# Refining a nanobody against the bacterial protease Prp

The target was Prp, a bacterial ribosomal processing cysteine protease, and the binder was a 126-residue nanobody. All structures and effects on binding described here came from evaluating computer-generated models of the complex, and none was measured.

Target sequence: MIRVEITRGRIKVNGHAGAGAKGSDPVCAAVSTLAWTLIYGISEVIGIEVTILREAKGELEAVWKNDNSREELVLVETVCGSLREIAKKNPKRIIMNDECAS

Starting nanobody: EVQLVESGGGLVQPGGSLRLSCAASGRTSRLRVMAWFRQAPGQEREFVAGIIVSSGTTLYADSVRGRFTNSRDNSKNTLYLQMNSLRAEDTAVYYCAAKSVILAEGWDRPENYRYWGQGTLVTVSS

Residues are numbered sequentially along each chain, not by an antibody numbering scheme.

The starting design sat against a stretch of Prp that runs from the end of a helix (Ser43 to Ile46), through a loop (Gly47 to Val50), into a strand (Thr51 to Glu55). The nanobody's CDR3 lay along the loop and strand, with Ile102 and Ala104 making backbone-to-backbone hydrogen bonds. In CDR1, Arg27, Arg30 and Arg32 hydrogen-bonded to the target backbone around the end of the helix, while Ser54 in CDR2 reached the target's Glu49.

Each variant carried one nanobody substitution and was compared with the baseline, the best design up to that point.

## 1. I102K

The CDR3 substitution I102K ranked far lower than the baseline. Ile102 had packed against the target's Glu49 and Thr51 while its backbone paired with Val50 and Ile52. With lysine, no reliable binding pose emerged. Isoleucine is branched close to the backbone and favors an extended strand, which a nearby glutamate apparently could not make a flexible, charged lysine match.

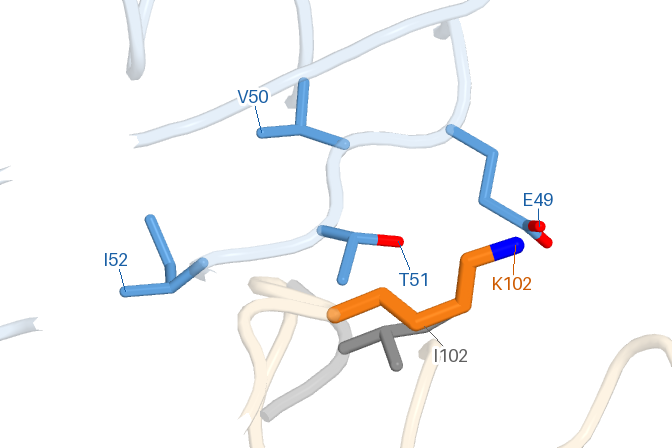
I102K laid onto the baseline pose beside target Glu49, Val50, Thr51 and Ile52, with the old side chain gray, the new one orange and the target's residues blue. Each close-up shows one of several predicted models, with close polar atoms joined by dashes; the discussion ignores those that don't recur across predictions.

## 2. I102D

Aspartate at the same position, I102D, was also computed to be strongly unfavorable. The model could not settle on a placement. Repulsion from the target's Glu49 may have contributed, but since both charges fared badly, the simpler inference is that isoleucine's nonpolar packing and strand preference mattered.

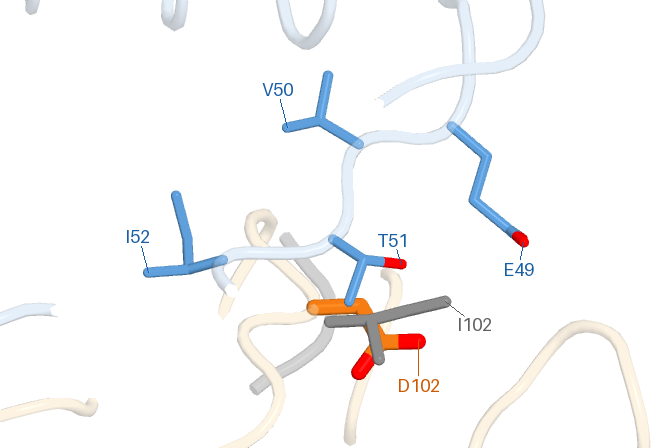
I102D superimposed on the baseline pose, with target Glu49, Val50, Thr51 and Ile52.

## 3. S100R

S100R, also in CDR3, was expected to hurt binding. Ser100 had rested against Glu44 on the target helix and hydrogen-bonded to it, whereas the arginine variant had no dependable pose. Arginine can pair with glutamate, but it may have been too long for a partner already within reach of serine.

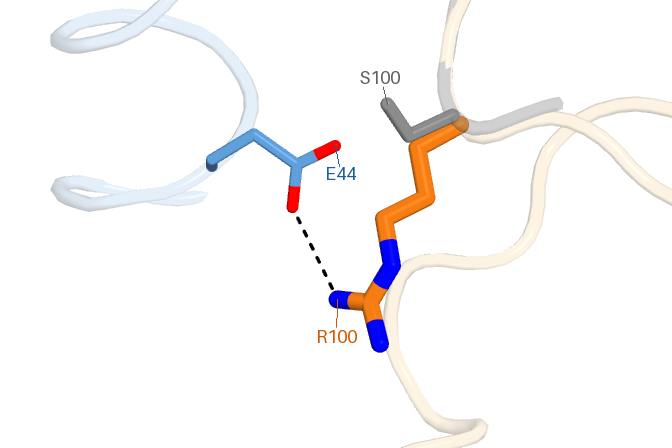
S100R shown with target Glu44.

## 4. R32L

In CDR1, R32L ranked much lower. Arg32 had hydrogen-bonded to the backbone of the target's Gly47 and lain against Glu49. The leucine variant could not be placed with confidence. Leucine offers nonpolar bulk but has neither a side-chain hydrogen-bond donor nor a positive charge to complement this acidic loop.

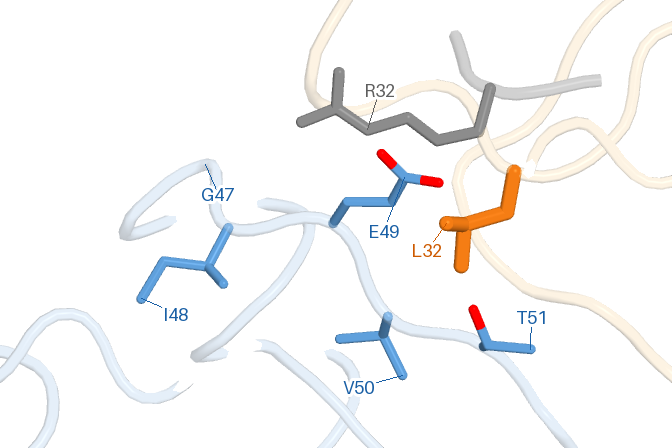
R32L beside the target stretch from Gly47 to Thr51.

## 5. R30N

Another CDR1 substitution, R30N, was predicted to hurt binding badly. Arg30 had hydrogen-bonded to the backbones of the target's Glu44 and Val45 and packed against Glu44 and Gly47. Asparagine left the pose uncertain. The end of a helix exposes carbonyl oxygens that suit a positively charged donor, and a short, neutral amide probably could not serve them as arginine had.

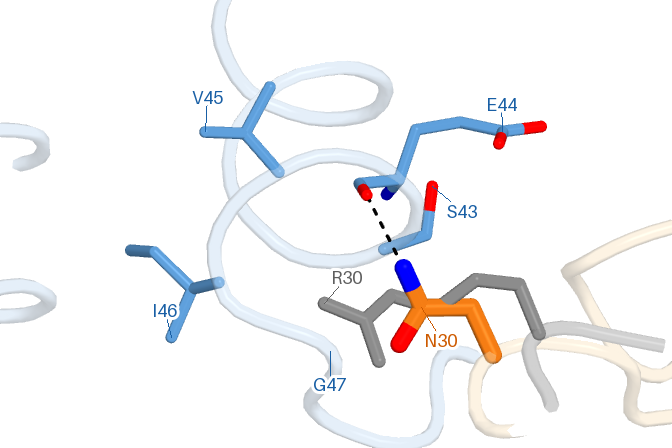
R30N next to target residues Ser43 through Gly47.

## 6. R32G

R32G ranked far below the baseline. Glycine removed the side chain that had reached the target's Gly47 and Glu49, and no convincing complex was found. Together with the leucine result, this suggested that arginine supplied something useful, since clearing the space was no remedy. Glycine may also have loosened CDR1.

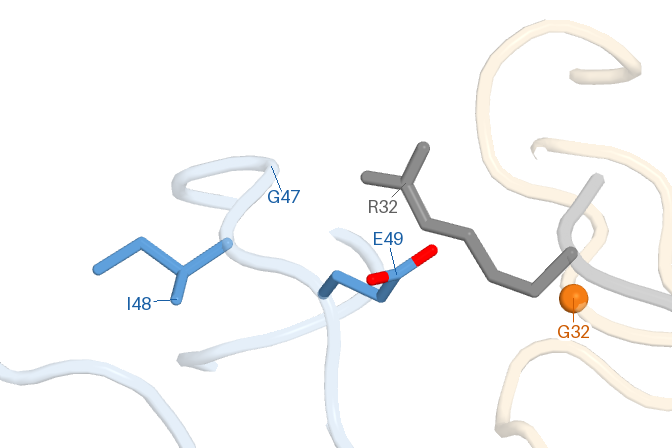
R32G with target Gly47, Ile48 and Glu49.

## 7. A104K

The CDR3 substitution A104K was computed to be highly unfavorable. Ala104 had shared a backbone hydrogen bond with the target's Ile52 and tucked against Leu53. The lysine variant lacked a reliable pose. Backbone pairing holds two chains close together, so a long, charged side chain may have been hard to fit beside the nonpolar leucine.

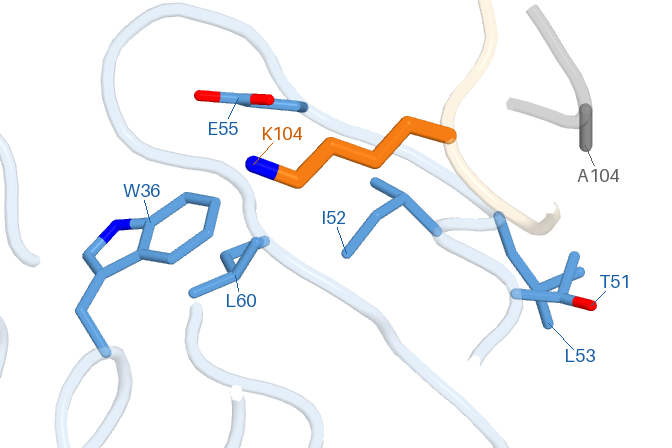
A104K laid onto the baseline pose among target Trp36, Thr51, Ile52, Leu53, Glu55 and Leu60.

## 8. S54M

In CDR2, S54M ranked much lower. The nanobody's Ser54 had hydrogen-bonded to the target's Glu49, and with methionine the binding geometry was unresolved. Methionine is larger and cannot donate a side-chain hydrogen bond, and either difference could have been responsible.

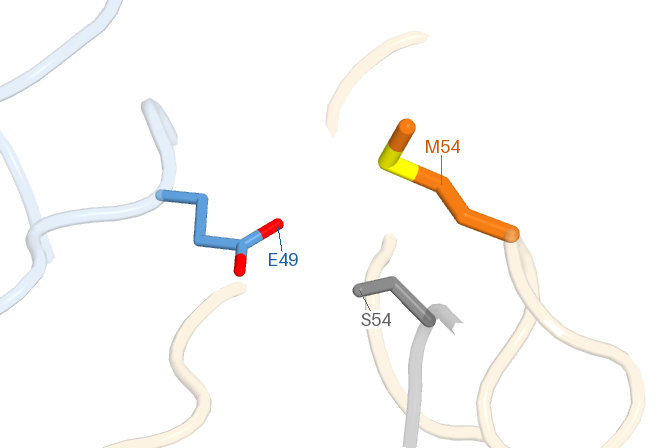
S54M shown with target Glu49.

## 9. S54E

S54E was likewise expected to hurt considerably. It replaced the hydroxyl that had bonded to the target's Glu49 with a longer, negatively charged side chain, and no trustworthy pose resulted. Like charges may have repelled, although the loss of a small donor would account for both this result and the methionine one.

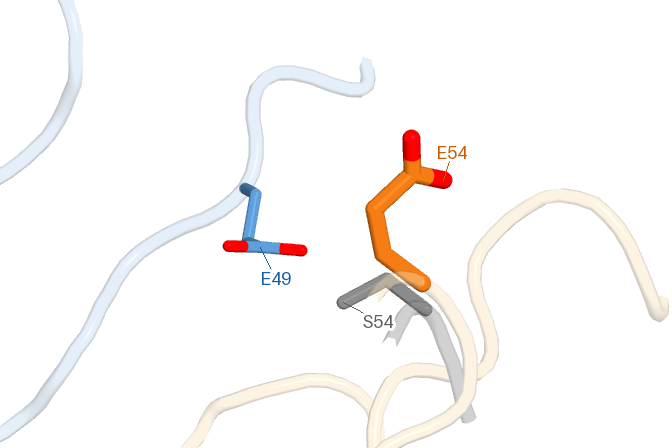
S54E alongside target Glu49.

## 10. S100N

S100N ranked higher and became the new baseline. Like serine, Asn100 hydrogen-bonded to the target's Glu44 and packed against it, so the kinds of contact alone did not explain the gain. The amide may have met the glutamate at a better distance or angle. Given the earlier arginine result, this position appeared to suit a compact, neutral donor.

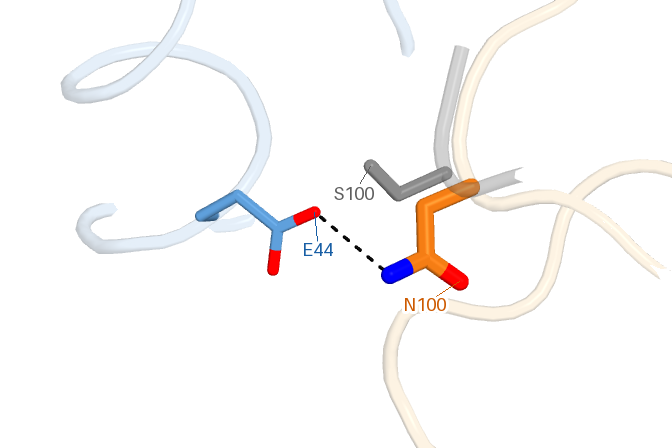
S100N shown with target Glu44.

## 11. E105A

Made on the baseline that now held Asn100, E105A was computed to be very unfavorable. Glu105 in CDR3 had formed a salt bridge with Arg54 on the target strand. Alanine cannot form that pair, and the variant had no well-defined pose. The salt bridge may have secured this end of the paired segment.

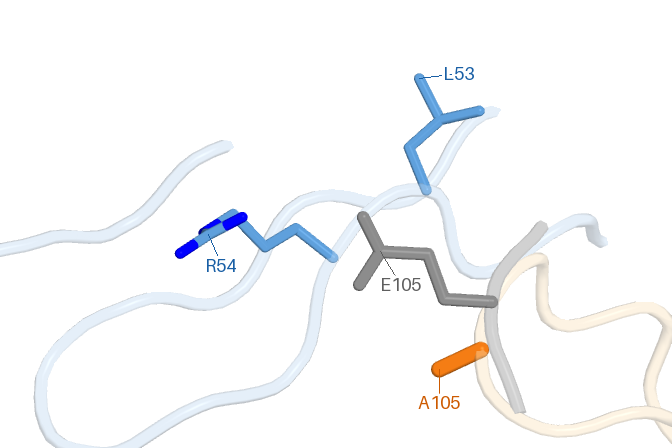
E105A superimposed on the baseline pose near target Leu53 and Arg54.

## 12. E105T

Threonine at that position, E105T, also ranked far lower. Again the nanobody could not be confidently positioned. Threonine is polar and comfortable in strands, but it is short and uncharged. Both substitutions pointed to a need for glutamate's charge, its reach or both opposite the target's Arg54.

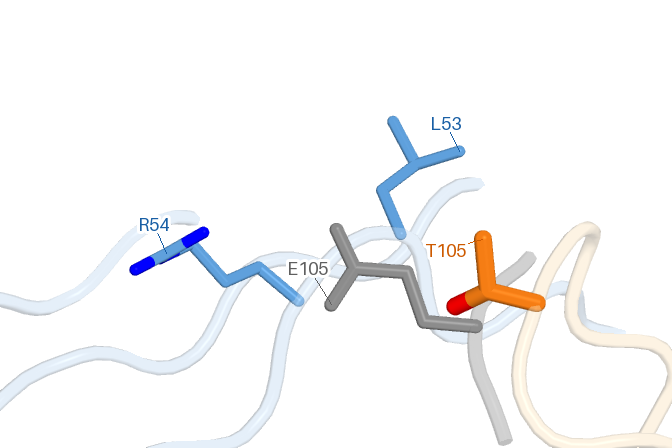
E105T laid onto the baseline pose near target Leu53 and Arg54.

## 13. S54K

S54K in CDR2 was predicted to hurt binding substantially. Lysine might in principle have turned serine's hydrogen bond with the target's Glu49 into a salt bridge, but no credible pose emerged. Nonpolar, negative and positive replacements had now all ranked far lower. All were longer than serine, which suggested that size mattered more here than charge.

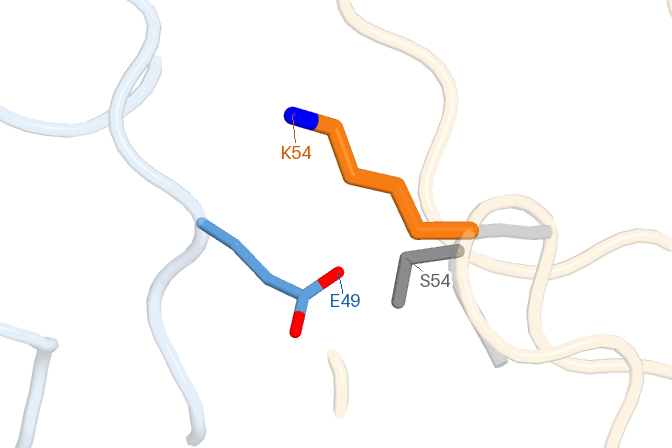
S54K superimposed on the baseline pose beside target Glu49.

## 14. R32N

R32N fell well down the ranking, a large drop from the baseline. Arginine's contacts with the target's Gly47 and Glu49 gave way to an uncertain pose. Unlike leucine and glycine, asparagine has a side-chain donor, so that ability alone seemed insufficient. All three replacements lacked arginine's length and positive charge.

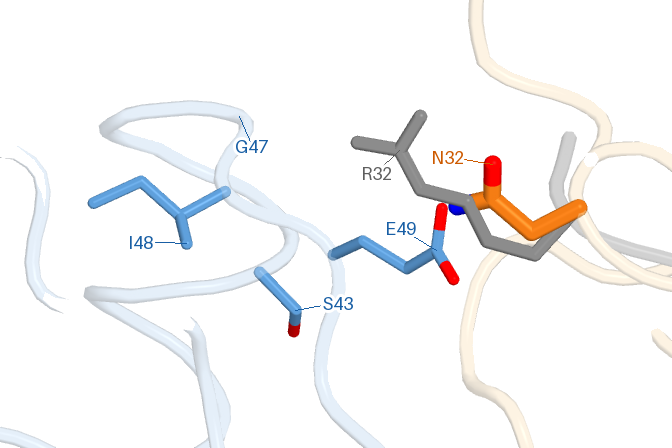
R32N with target Ser43, Gly47, Ile48 and Glu49.

## 15. L103R

The CDR3 substitution L103R was computed to be favorable and was carried forward with S100N. Leu103 had packed against the target's Ile52. Arg103 kept that contact and added a salt bridge to Glu55, further along the target strand. The gain plausibly came from arginine's two parts: a hydrocarbon stem that could stand in for leucine, and a charged tip that reached a new partner.

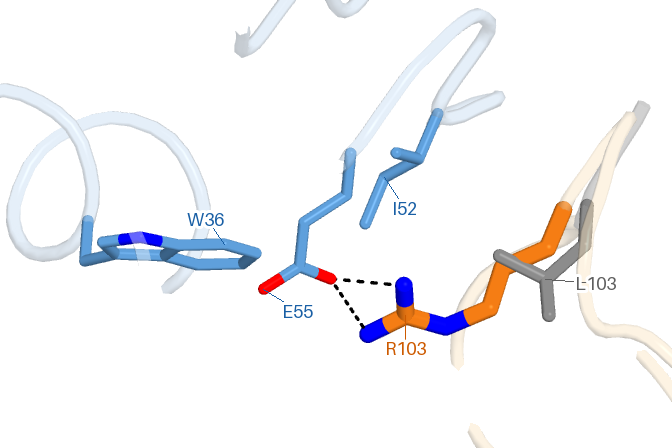
L103R among target Trp36, Ile52 and Glu55.

## 16. K99V

K99V ranked higher than the baseline carrying Asn100 and Arg103, and it was kept. Neither Lys99 nor Val99, at the start of CDR3, made a persistent contact with the target, so the contacts offered no explanation. Valine's preference for extended backbone may have helped arrange the neighboring binding segment, but that remains conjecture.

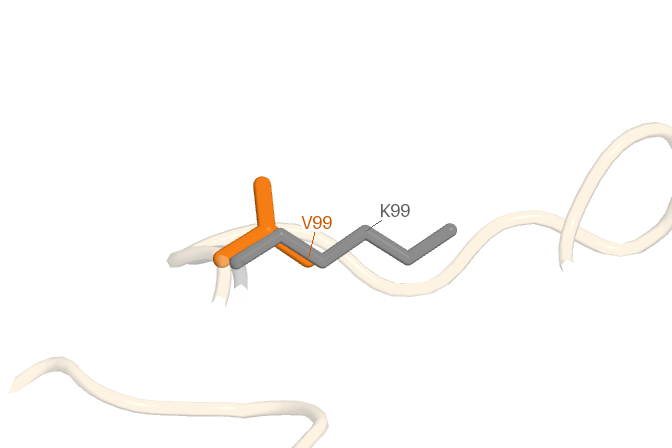
K99V, with no target residue close enough to be drawn.

## The resulting design

The best design combined K99V, S100N and L103R. It ranked far higher than the starting nanobody, and its interface was predicted with confidence.

Final nanobody: EVQLVESGGGLVQPGGSLRLSCAASGRTSRLRVMAWFRQAPGQEREFVAGIIVSSGTTLYADSVRGRFTNSRDNSKNTLYLQMNSLRAEDTAVYYCAAVNVIRAEGWDRPENYRYWGQGTLVTVSS

Most of the original contacts persisted, joined by the salt bridge from Arg103 to the target's Glu55. Nanobody Arg27 no longer made a steady contact, Arg30 kept its hydrogen bonds but packed only against Gly47, and Val101 touched Ile52 but no longer Val50.

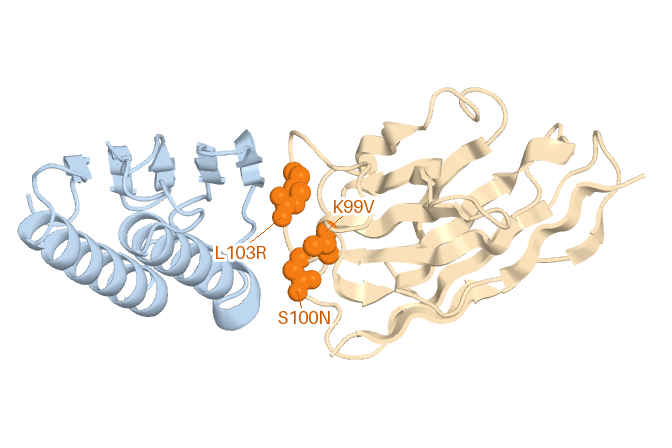
The whole final complex, with the target pale blue, the nanobody pale orange and the side chains that differ from the start as orange spheres.

## What Prp wants from a binder

The predictions favored a CDR3 that paired its backbone with the target's Val50 and Ile52. Within it, they favored branched, nonpolar Ile102 against Glu49 and Thr51, and small Ala104 against Leu53. Two salt bridges complemented this pairing, from nanobody Arg103 to target Glu55 and from nanobody Glu105 to target Arg54. Valine was preferred to lysine at nanobody position 99, probably for indirect reasons.

Around the target's helix end and loop, the predictions favored long, positive Arg30 and Arg32 for hydrogen bonds to the backbone. The side chains of target Glu44 and Glu49 were best met by compact, neutral donors, namely nanobody Asn100 and Ser54.

The predictions argued against charge at nanobody position 102, long side chains at 54, 100 and 104, and shorter, neutral replacements at 30, 32 and 105. A nearby glutamate was not reason enough to add a positive residue. That was computed to help only at position 103, where arginine reached a new partner while preserving the existing packing.